Scientist: The surface our minibinder covers on this bacterial DUF6194 domain-containing protein is a partly hydrophobic patch of strands, bordered by loops and a helix carrying aromatic and charged side chains.

The target sequence is: MNLKKAKVMTSPDVAAIATYLTAPPYHAEVTEALSALFFFAPPDARQPADHRRPFATLVISDDHDAASDLNRPGVFRLNIGVGRSTFQQLFAGEQPQAFTALDTLMPHPVYAGAHWVCVLNPSTATFDRLGPLLDEAYQMAKARLARKQTLG

The three-helix starting binder is: KFFKLVEKQMEILIKEFAKKGYDPEETRKELEKVVAEFRKEFDEDEDAYGLFTFMILYLKNYVN

Backbone model:
């Protein structure tokens, strides 16, 4: 992964993760609003309605929810929209005591019902393990986009 | 359950935009339009975070 070689960081920051997601192979379209970055699968034709389903988001404040205490300096939450089977395999009935731990893969505190997962400030090692989850989220978003184009 | 989540989403956004000086009642009216359009076309469970995202981006464009 070019990001790791170029950065030589123990933990990627928001900018590094955004660079990773907007680079090949994802080429994600990114939009910023309300202290968050929203990542969408291309090649969206730039219709506002087509931004309804990000495959990943980066949130840097409690503006969205207060579950993870993002007021701590430098703390952010990476959220990833995976499938039901993957979500169940990851957690197997486990529930966190709190949603504030860093470098820990957890169900999303609000959107677990939609099979979203999250990690606060992933280490490089954790981020590498998120690769398959990001790939799945991206592929699911692309498949959904293809269905809409076929129906249109 | 989806309906309760949407109500919570709307309250969050009404509060956050009120901090920016926008009228809460006007914000609510605009978000109700967005929700009505969204519900015509999308699965509630699968699309919950997508709806929140759409509401945020809609308000960003509306108030700019």
């Amino acid at each position: 992964m070019n990001l790791k070689k170029a950065k030589v960081m123990t933990s990627p920051d928001v900018a590094a993760i955004a660079t990773y997601l907007t680079a090949p192979p994802y080429h994600a379209e990114v939009t910023e609003a309300l202290s968050a970055l929203f990542f969408f699968a291309p090649p969206d034709a730039r219709q506002p309605a087509d931004h309804r389903r990000p495959f990943a988001t980066l949130v840097i404040s409690d503006d969205h929810d207060a579950a993870s205490d993002l007021n701590r300096p430098g703390v952010f939450r990476l959220n990833i929209g995976v499938g039901r089977s993957t979500f169940q395999q990851l957690f197997a009935g486990e529930q966190p005591q709190a949603f504030t731990a860093l470098d820990t893969l957890m169900p999303h505190p609000v959107y677990a019902g939609a099979h979203w997962v999250c990690v606060l400030n992933p280490s490089t090692a954790t981020f590498d393990r998120l690769g398959p989850l990001l790939d799945e989220a991206y592929q699911m978003a692309k498949a959904r986009l293809a269905r809409k184009q076929t129906l249109g | 359950k989806f309906f309760k989540l949407v109500e919570k989403q709307m309250e969050i956004l009404i509060k956050e935009f009120a901090k920016k000086g926008y009228d809460p009642e006007e914000t609510r009216k605009e978000l109700e339009k967005v929700v009505a359009e969204f519900r015509k076309e999308f699965d509630e469970d699968e699309d919950a975070y997508g709806l929140f995202t759409f509401m945020i981006l809609y308000l960003k464009n509306y108030v700019n």

Should Asp47Leu go into the binder?

Colleague: Every structure and binding change here is computed, not measured in a lab. No; the mutation is predicted to undermine binding. The binder's loop residue Asp47 forms salt bridges with the target's Arg53 and Arg144. Leucine makes no lasting contact, so losing the charge pairing probably explains the drop.

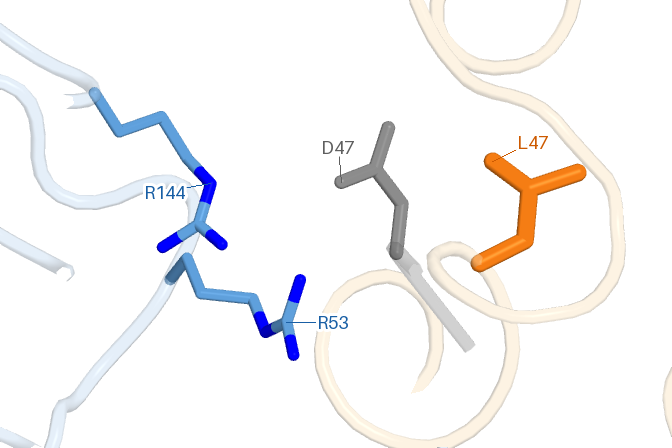
Asp47Leu beside Arg53 and Arg144, with the old side chain gray, the new one orange and target residues blue. In every panel, a dashed line is a polar contact in that particular model; some don't hold up in repeat predictions, and the text doesn't count them.

Scientist: What happens to affinity with Glu41Thr?

Colleague: Predicted affinity holds steady. Glu41, in the binder's second helix, has a salt bridge to target Arg52, and threonine replaces it with nothing. That bridge appears dispensable. The starting sequence remains our working design.

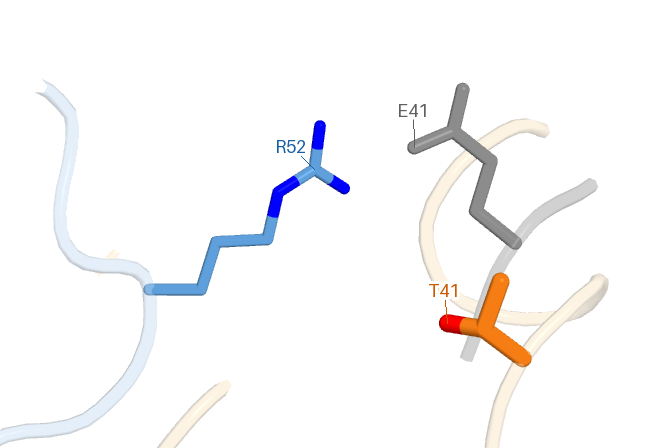
Glu41Thr beside target Arg52.

Scientist: Consider Gln9Leu. Does it raise, lower or preserve binding?

Colleague: It lowers predicted binding. Gln9, in the binder's first helix, hydrogen-bonds to target Tyr111. Leucine has no polar group to do that and only grazes the tyrosine.

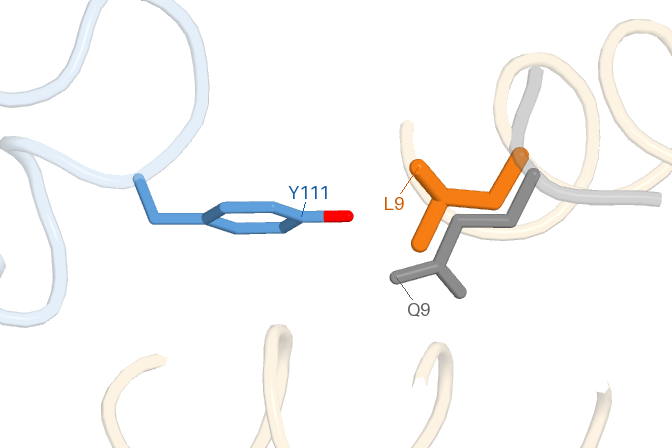
Gln9Leu beside target Tyr111.

Scientist: Should Gly50Ser go in?

Colleague: Yes; it is predicted to boost binding and joins the working design. Gly50, in the binder's third helix, only brushes target Arg52 and Pro54, whereas serine rests against Arg53. Binder Leu57 also gains target Phe38, while binder Thr53 loses target Phe40. Serine may fill a small gap or steady the helix.

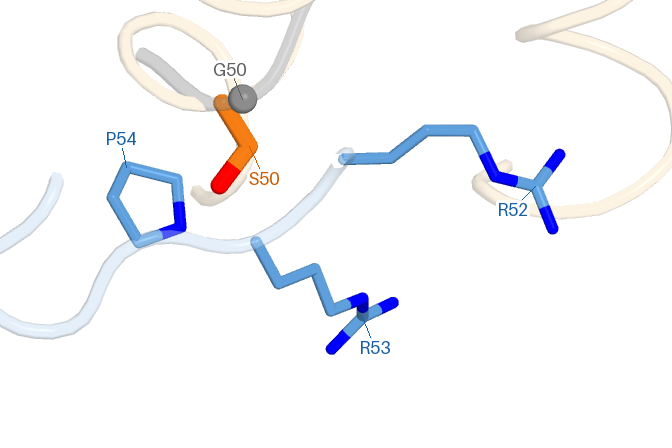
Gly50Ser with target Arg52, Arg53 and Pro54.

Scientist: What does Phe54Tyr do to affinity?

Colleague: Modelled affinity stays about level, so it is left out. This third-helix ring stops leaning on target Arg52, binder Glu41 loses its bridge to that arginine, and binder Leu57 leaves target Phe38, all at little apparent cost.

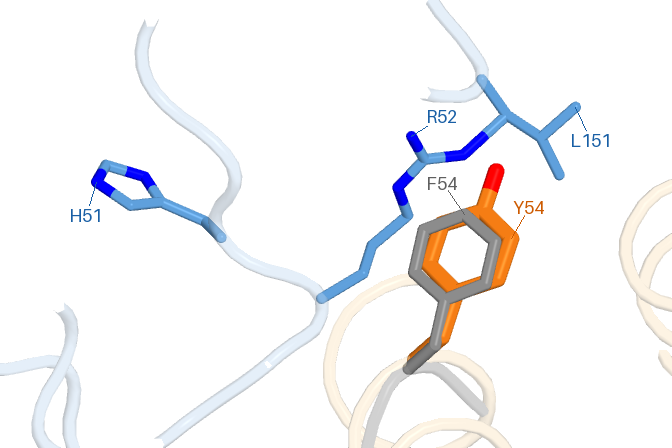
Phe54Tyr with target His51, Arg52 and Leu151.

Scientist: Consider Glu41Ile + Glu46His + Thr53Phe. Which way does binding go?

Colleague: Sharply down, in the prediction. Third-helix Thr53 sits against target Phe38 and Pro54; phenylalanine contacts Thr31, Phe38 and Phe40, and the binder shifts. Its Ile41 lacks the bridge to target Arg52, and its loop position 46 stays marginal. The bulky ring may displace the helix, but this round cannot isolate that.

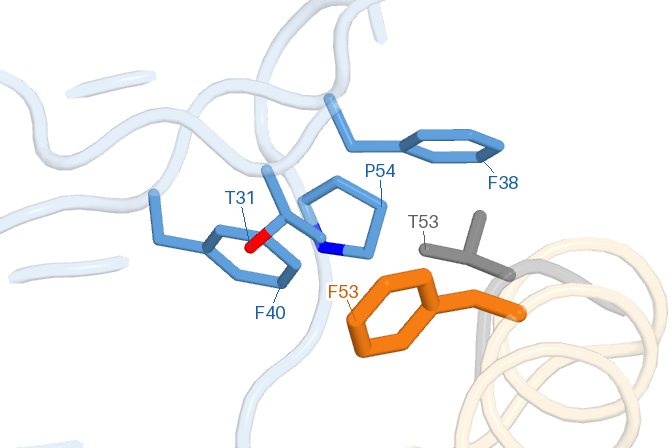
Thr53Phe with target Thr31, Phe38, Phe40 and Pro54.

Scientist: Should we take Ile12Thr + Phe54Tyr?

Colleague: Yes; predicted binding improves, and both enter the working design. First-helix position 12 skims target Asp63 and His64 before and after, while binder Tyr54 gives up target Arg52. The gains lie elsewhere: binder Glu41 makes a backbone hydrogen bond to target Lys148, binder Glu46 pairs with target Arg144, and binder Thr53 regains target Phe40. Phe54Tyr alone was neutral, which points to Ile12Thr or the combination, acting indirectly.

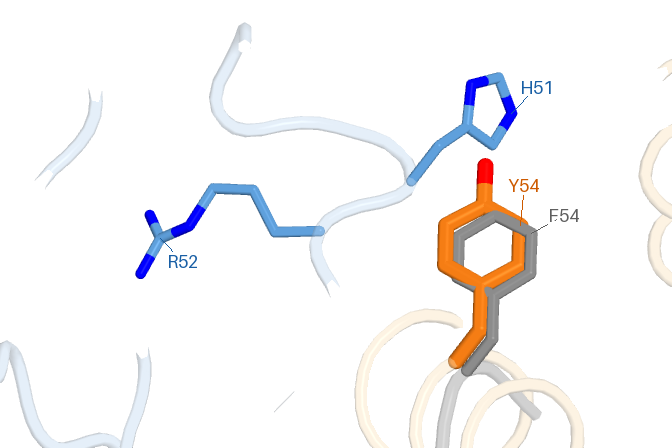
Phe54Tyr with target His51 and Arg52.

Scientist: What happens with Glu41Asp + Lys60Leu?

Colleague: Computed affinity falls. Binder Asp41 loses the bond to target Lys148 and hardly reaches His51. Third-helix Lys60 hydrogen-bonds to the backbone of target Glu32, whereas leucine just lies against Ala33. Packing on target Tyr111 and Phe38 also thins. Either lost bond could contribute.

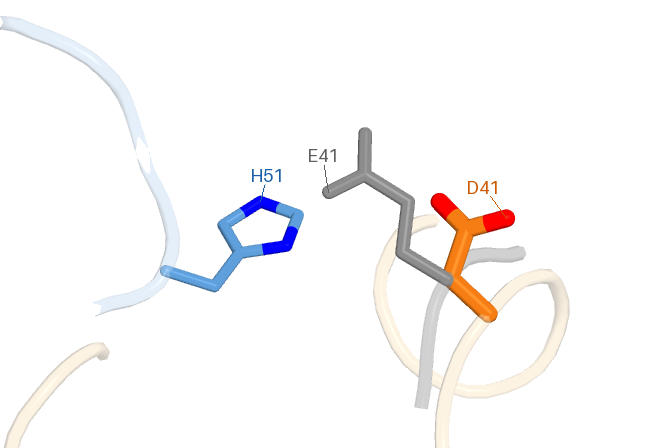
Glu41Asp beside target His51.

Scientist: Consider Glu41Lys + Phe42Arg + Phe52Ser. Does that raise, lower or preserve binding?

Colleague: It greatly lowers predicted binding. Binder positions 41 and 42 let go of target Lys148 and Arg53, plausibly because positive charges now face a positive patch. Third-helix Phe52 lies against target His64 and Tyr111, while serine scarcely reaches the tyrosine. The binder's Gln9 hydrogen bond and one Asp47 bridge go too.

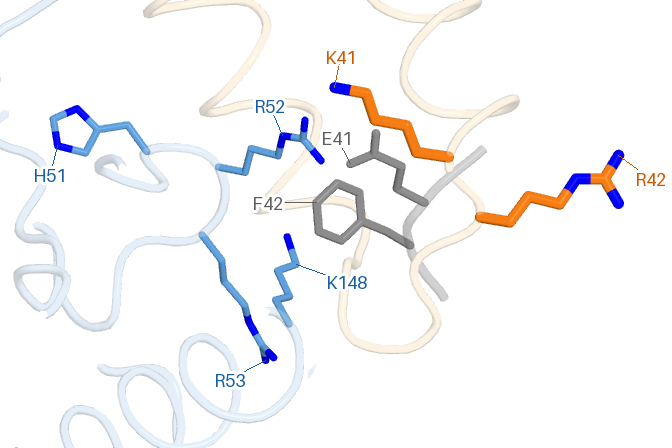
Glu41Lys + Phe42Arg with target His51, Arg52, Arg53 and Lys148.

Scientist: Should Leu13Lys + Glu16Lys go in?

Colleague: No; the pair is expected to undermine binding badly. In the first helix, Leu13 brushes target Leu34 and Glu16 sits against target Asp63. Reversing that like charge looks attractive, yet neither lysine holds a contact. The binder shifts and loses its hydrogen bonds to target Tyr111 and Lys148. Leu13 may also support the binder's fold.

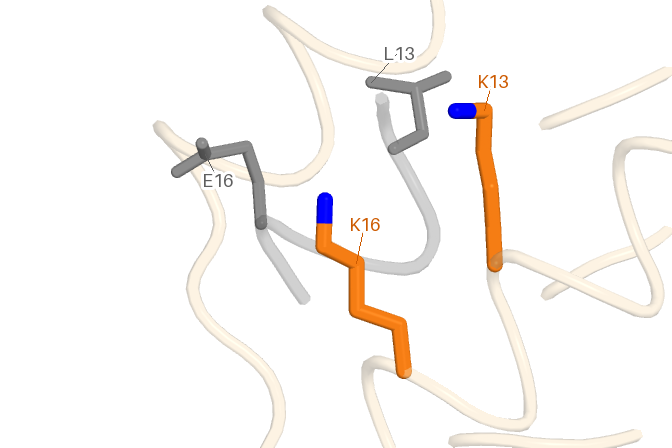
Leu13Lys + Glu16Lys, with the old binder laid onto the new pose and no target residue close enough to draw.

Scientist: What happens to affinity with Leu5Gln + Glu41Ile + Thr53Val?

Colleague: Predicted affinity rises, and the working design takes all three. First-helix position 5 releases target Tyr111. Binder Ile41 trades the backbone bond for packing against target His51 and Lys148. Binder Val53 keeps target Phe38 and Pro54 but loses Phe40, and binder Asp47 settles against target Arg53. Valine is threonine's size without the hydroxyl, which may suit those nonpolar neighbours, though no single mutation can be credited.

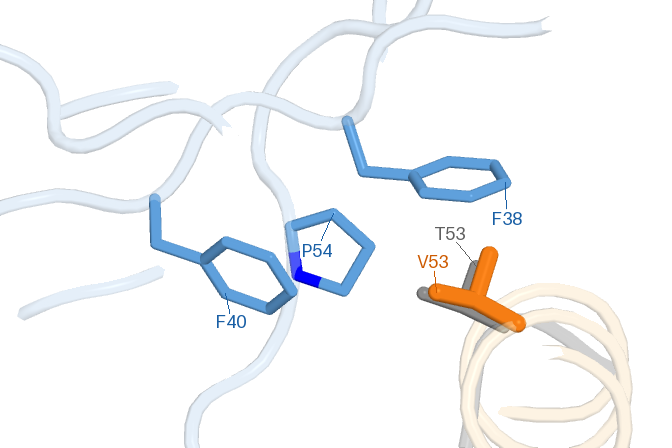
Thr53Val with target Phe38, Phe40 and Pro54.

Scientist: Consider Phe38Arg + Glu46Trp + Val53Thr. How does binding respond?

Colleague: It drops steeply in the model. The binder's own Phe38, in its second helix, rests on target His51; arginine keeps that and adds a hydrogen bond. Binder Trp46 makes only glancing contacts, and Thr53 keeps valine's partners. However, binder Ile41 loses target His51, and binder Phe42 and Asp47 stop packing against target Arg53. Those losses may outweigh the new bond.

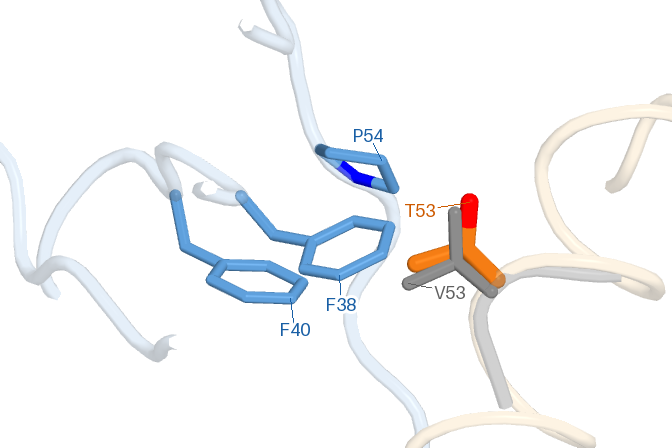
Val53Thr with target Phe38, Phe40 and Pro54.

Scientist: Should we include Glu16Tyr?

Colleague: No; it is predicted to weaken binding. Tyrosine stays against target Asp63, removes the like charge and adds contact with target Leu34. The local contacts don't explain the decline, though binder Phe42 and Asp47 again lose their packing on target Arg53.

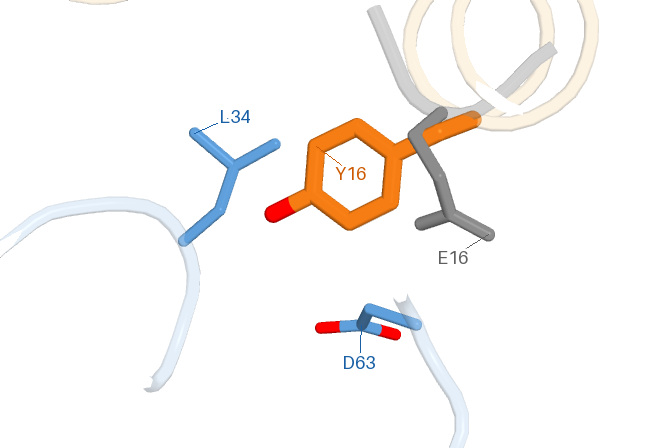
Glu16Tyr with target Leu34 and Asp63.

Scientist: What does Glu46Leu + Ala48Met + Tyr54Trp do to affinity?

Colleague: Expected affinity holds steady, so the working design stands. In that design, Tyr54 now lies against target Phe40, His51 and Arg52 and hydrogen-bonds to the Arg52 backbone. Tryptophan retains only that bond and His51. Binder Met48 meets target Tyr111, as alanine does. Binder Leu46 gains packing on target Arg53 and Arg144, and binder Asp43 takes over Asp47's bridge to Arg144. Gains and losses may cancel.

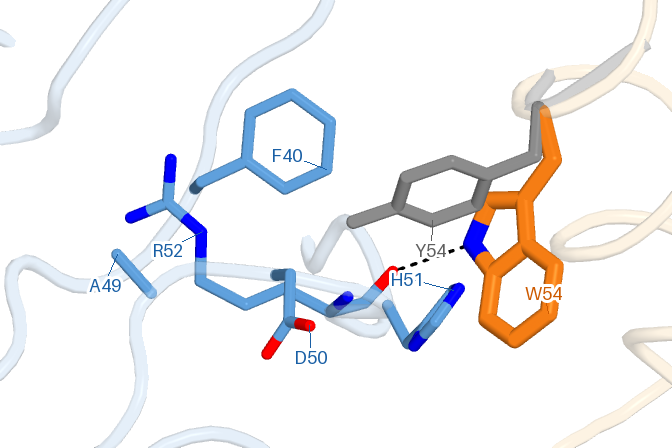
Tyr54Trp with target Phe40, Ala49, Asp50, His51 and Arg52.

Scientist: Consider Gln9Arg + Tyr49Leu + Lys60Leu. Is binding raised, lowered or preserved?

Colleague: Predicted binding is far lower, and the binder cannot be placed reliably enough to read new contacts. Its third-helix Tyr49 normally hydrogen-bonds to target Thr57 and nestles against Thr57, Tyr111 and Trp116. Binder Gln9 and Lys60 bond to target Tyr111 and Glu32. Replacing all three probably removes too much anchoring.

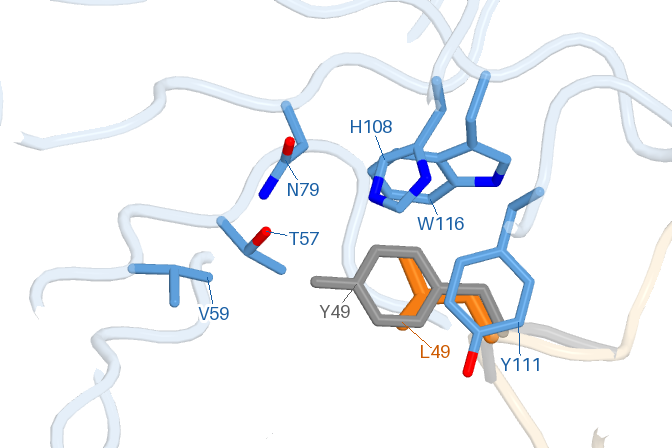
Tyr49Leu with target Thr57, Val59, Asn79, His108, Tyr111 and Trp116.

Scientist: Should Ile41Glu + Val53Ile + Tyr54Ile go in?

Colleague: No; modelled binding weakens. Binder Glu41 loses target His51 and Lys148, and binder Ile54 loses the tyrosine's packing and hydrogen bond. Ile53 keeps valine's partners, while binder Phe52 leaves target Tyr111. The lost packing is a likely cause, but the mutations cannot be separated.

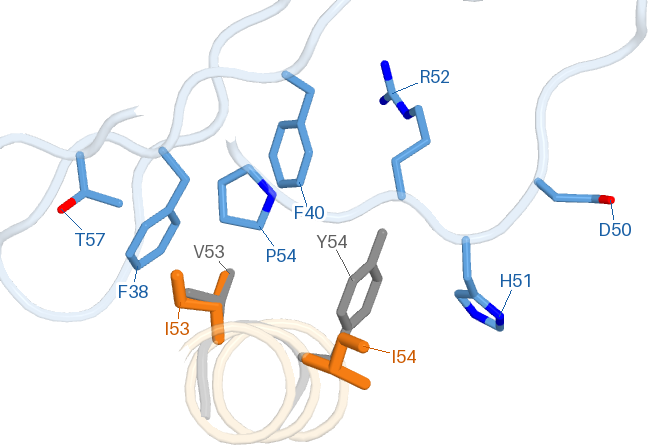
Val53Ile + Tyr54Ile with target Phe38, Phe40, Asp50, His51, Arg52, Pro54 and Thr57.

Scientist: What happens with Met10Ile + Glu16Tyr?

Colleague: Predicted affinity falls. First-helix position 10 has no lasting target contact either way, and binder Tyr16 again meets target Leu34 and Asp63. Binder Gln5 gains target Tyr111, and binder Ile41 a backbone bond to target Lys148, so the contacts leave the decline unexplained. It does match Glu16Tyr alone.

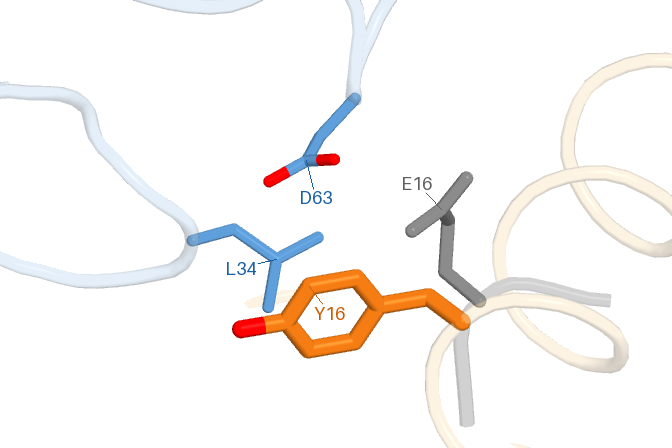
Glu16Tyr beside target Leu34 and Asp63.

Scientist: Which design is best overall?

Colleague: The one carrying Leu5Gln + Ile12Thr + Glu41Ile + Gly50Ser + Thr53Val + Phe54Tyr. It is predicted to bind far better than the start, with a confidently modelled interface.

Its sequence is: KFFKQVEKQMETLIKEFAKKGYDPEETRKELEKVVAEFRKIFDEDEDAYSLFVYMILYLKNYVN

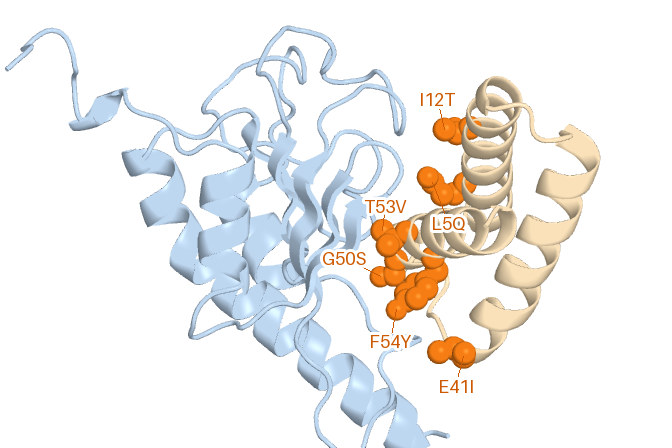
The whole final complex, with the target pale blue, the binder pale orange and side chains that differ from the start as orange spheres.

Scientist: So what does this target want from a binder?

Colleague: The predictions favor a largely hydrophobic third helix across the strands. The binder's aromatic Tyr49 and Phe52 gather around target Tyr111, its aliphatic Val53, Ile56 and Leu57 cover target Phe38, and its Tyr54 lies along the target's His51 and Arg52 loop, with binder Ile41 nearby. Those preferences rest mostly on contacts and combined mutations.

Single mutations give firmer support to an acidic Asp47 facing the target's arginines, a hydrogen-bonding Gln9, serine over glycine at binder position 50, and glutamate over tyrosine at 16. The hydrogen bonds from binder Tyr49 and Lys60 also look worth keeping.

The predictions disfavor combinations that put a bulky ring at binder position 53, shrink 52, or add positive charge at 13 and 16 or at 38, 41 and 42, beside the target's basic patch.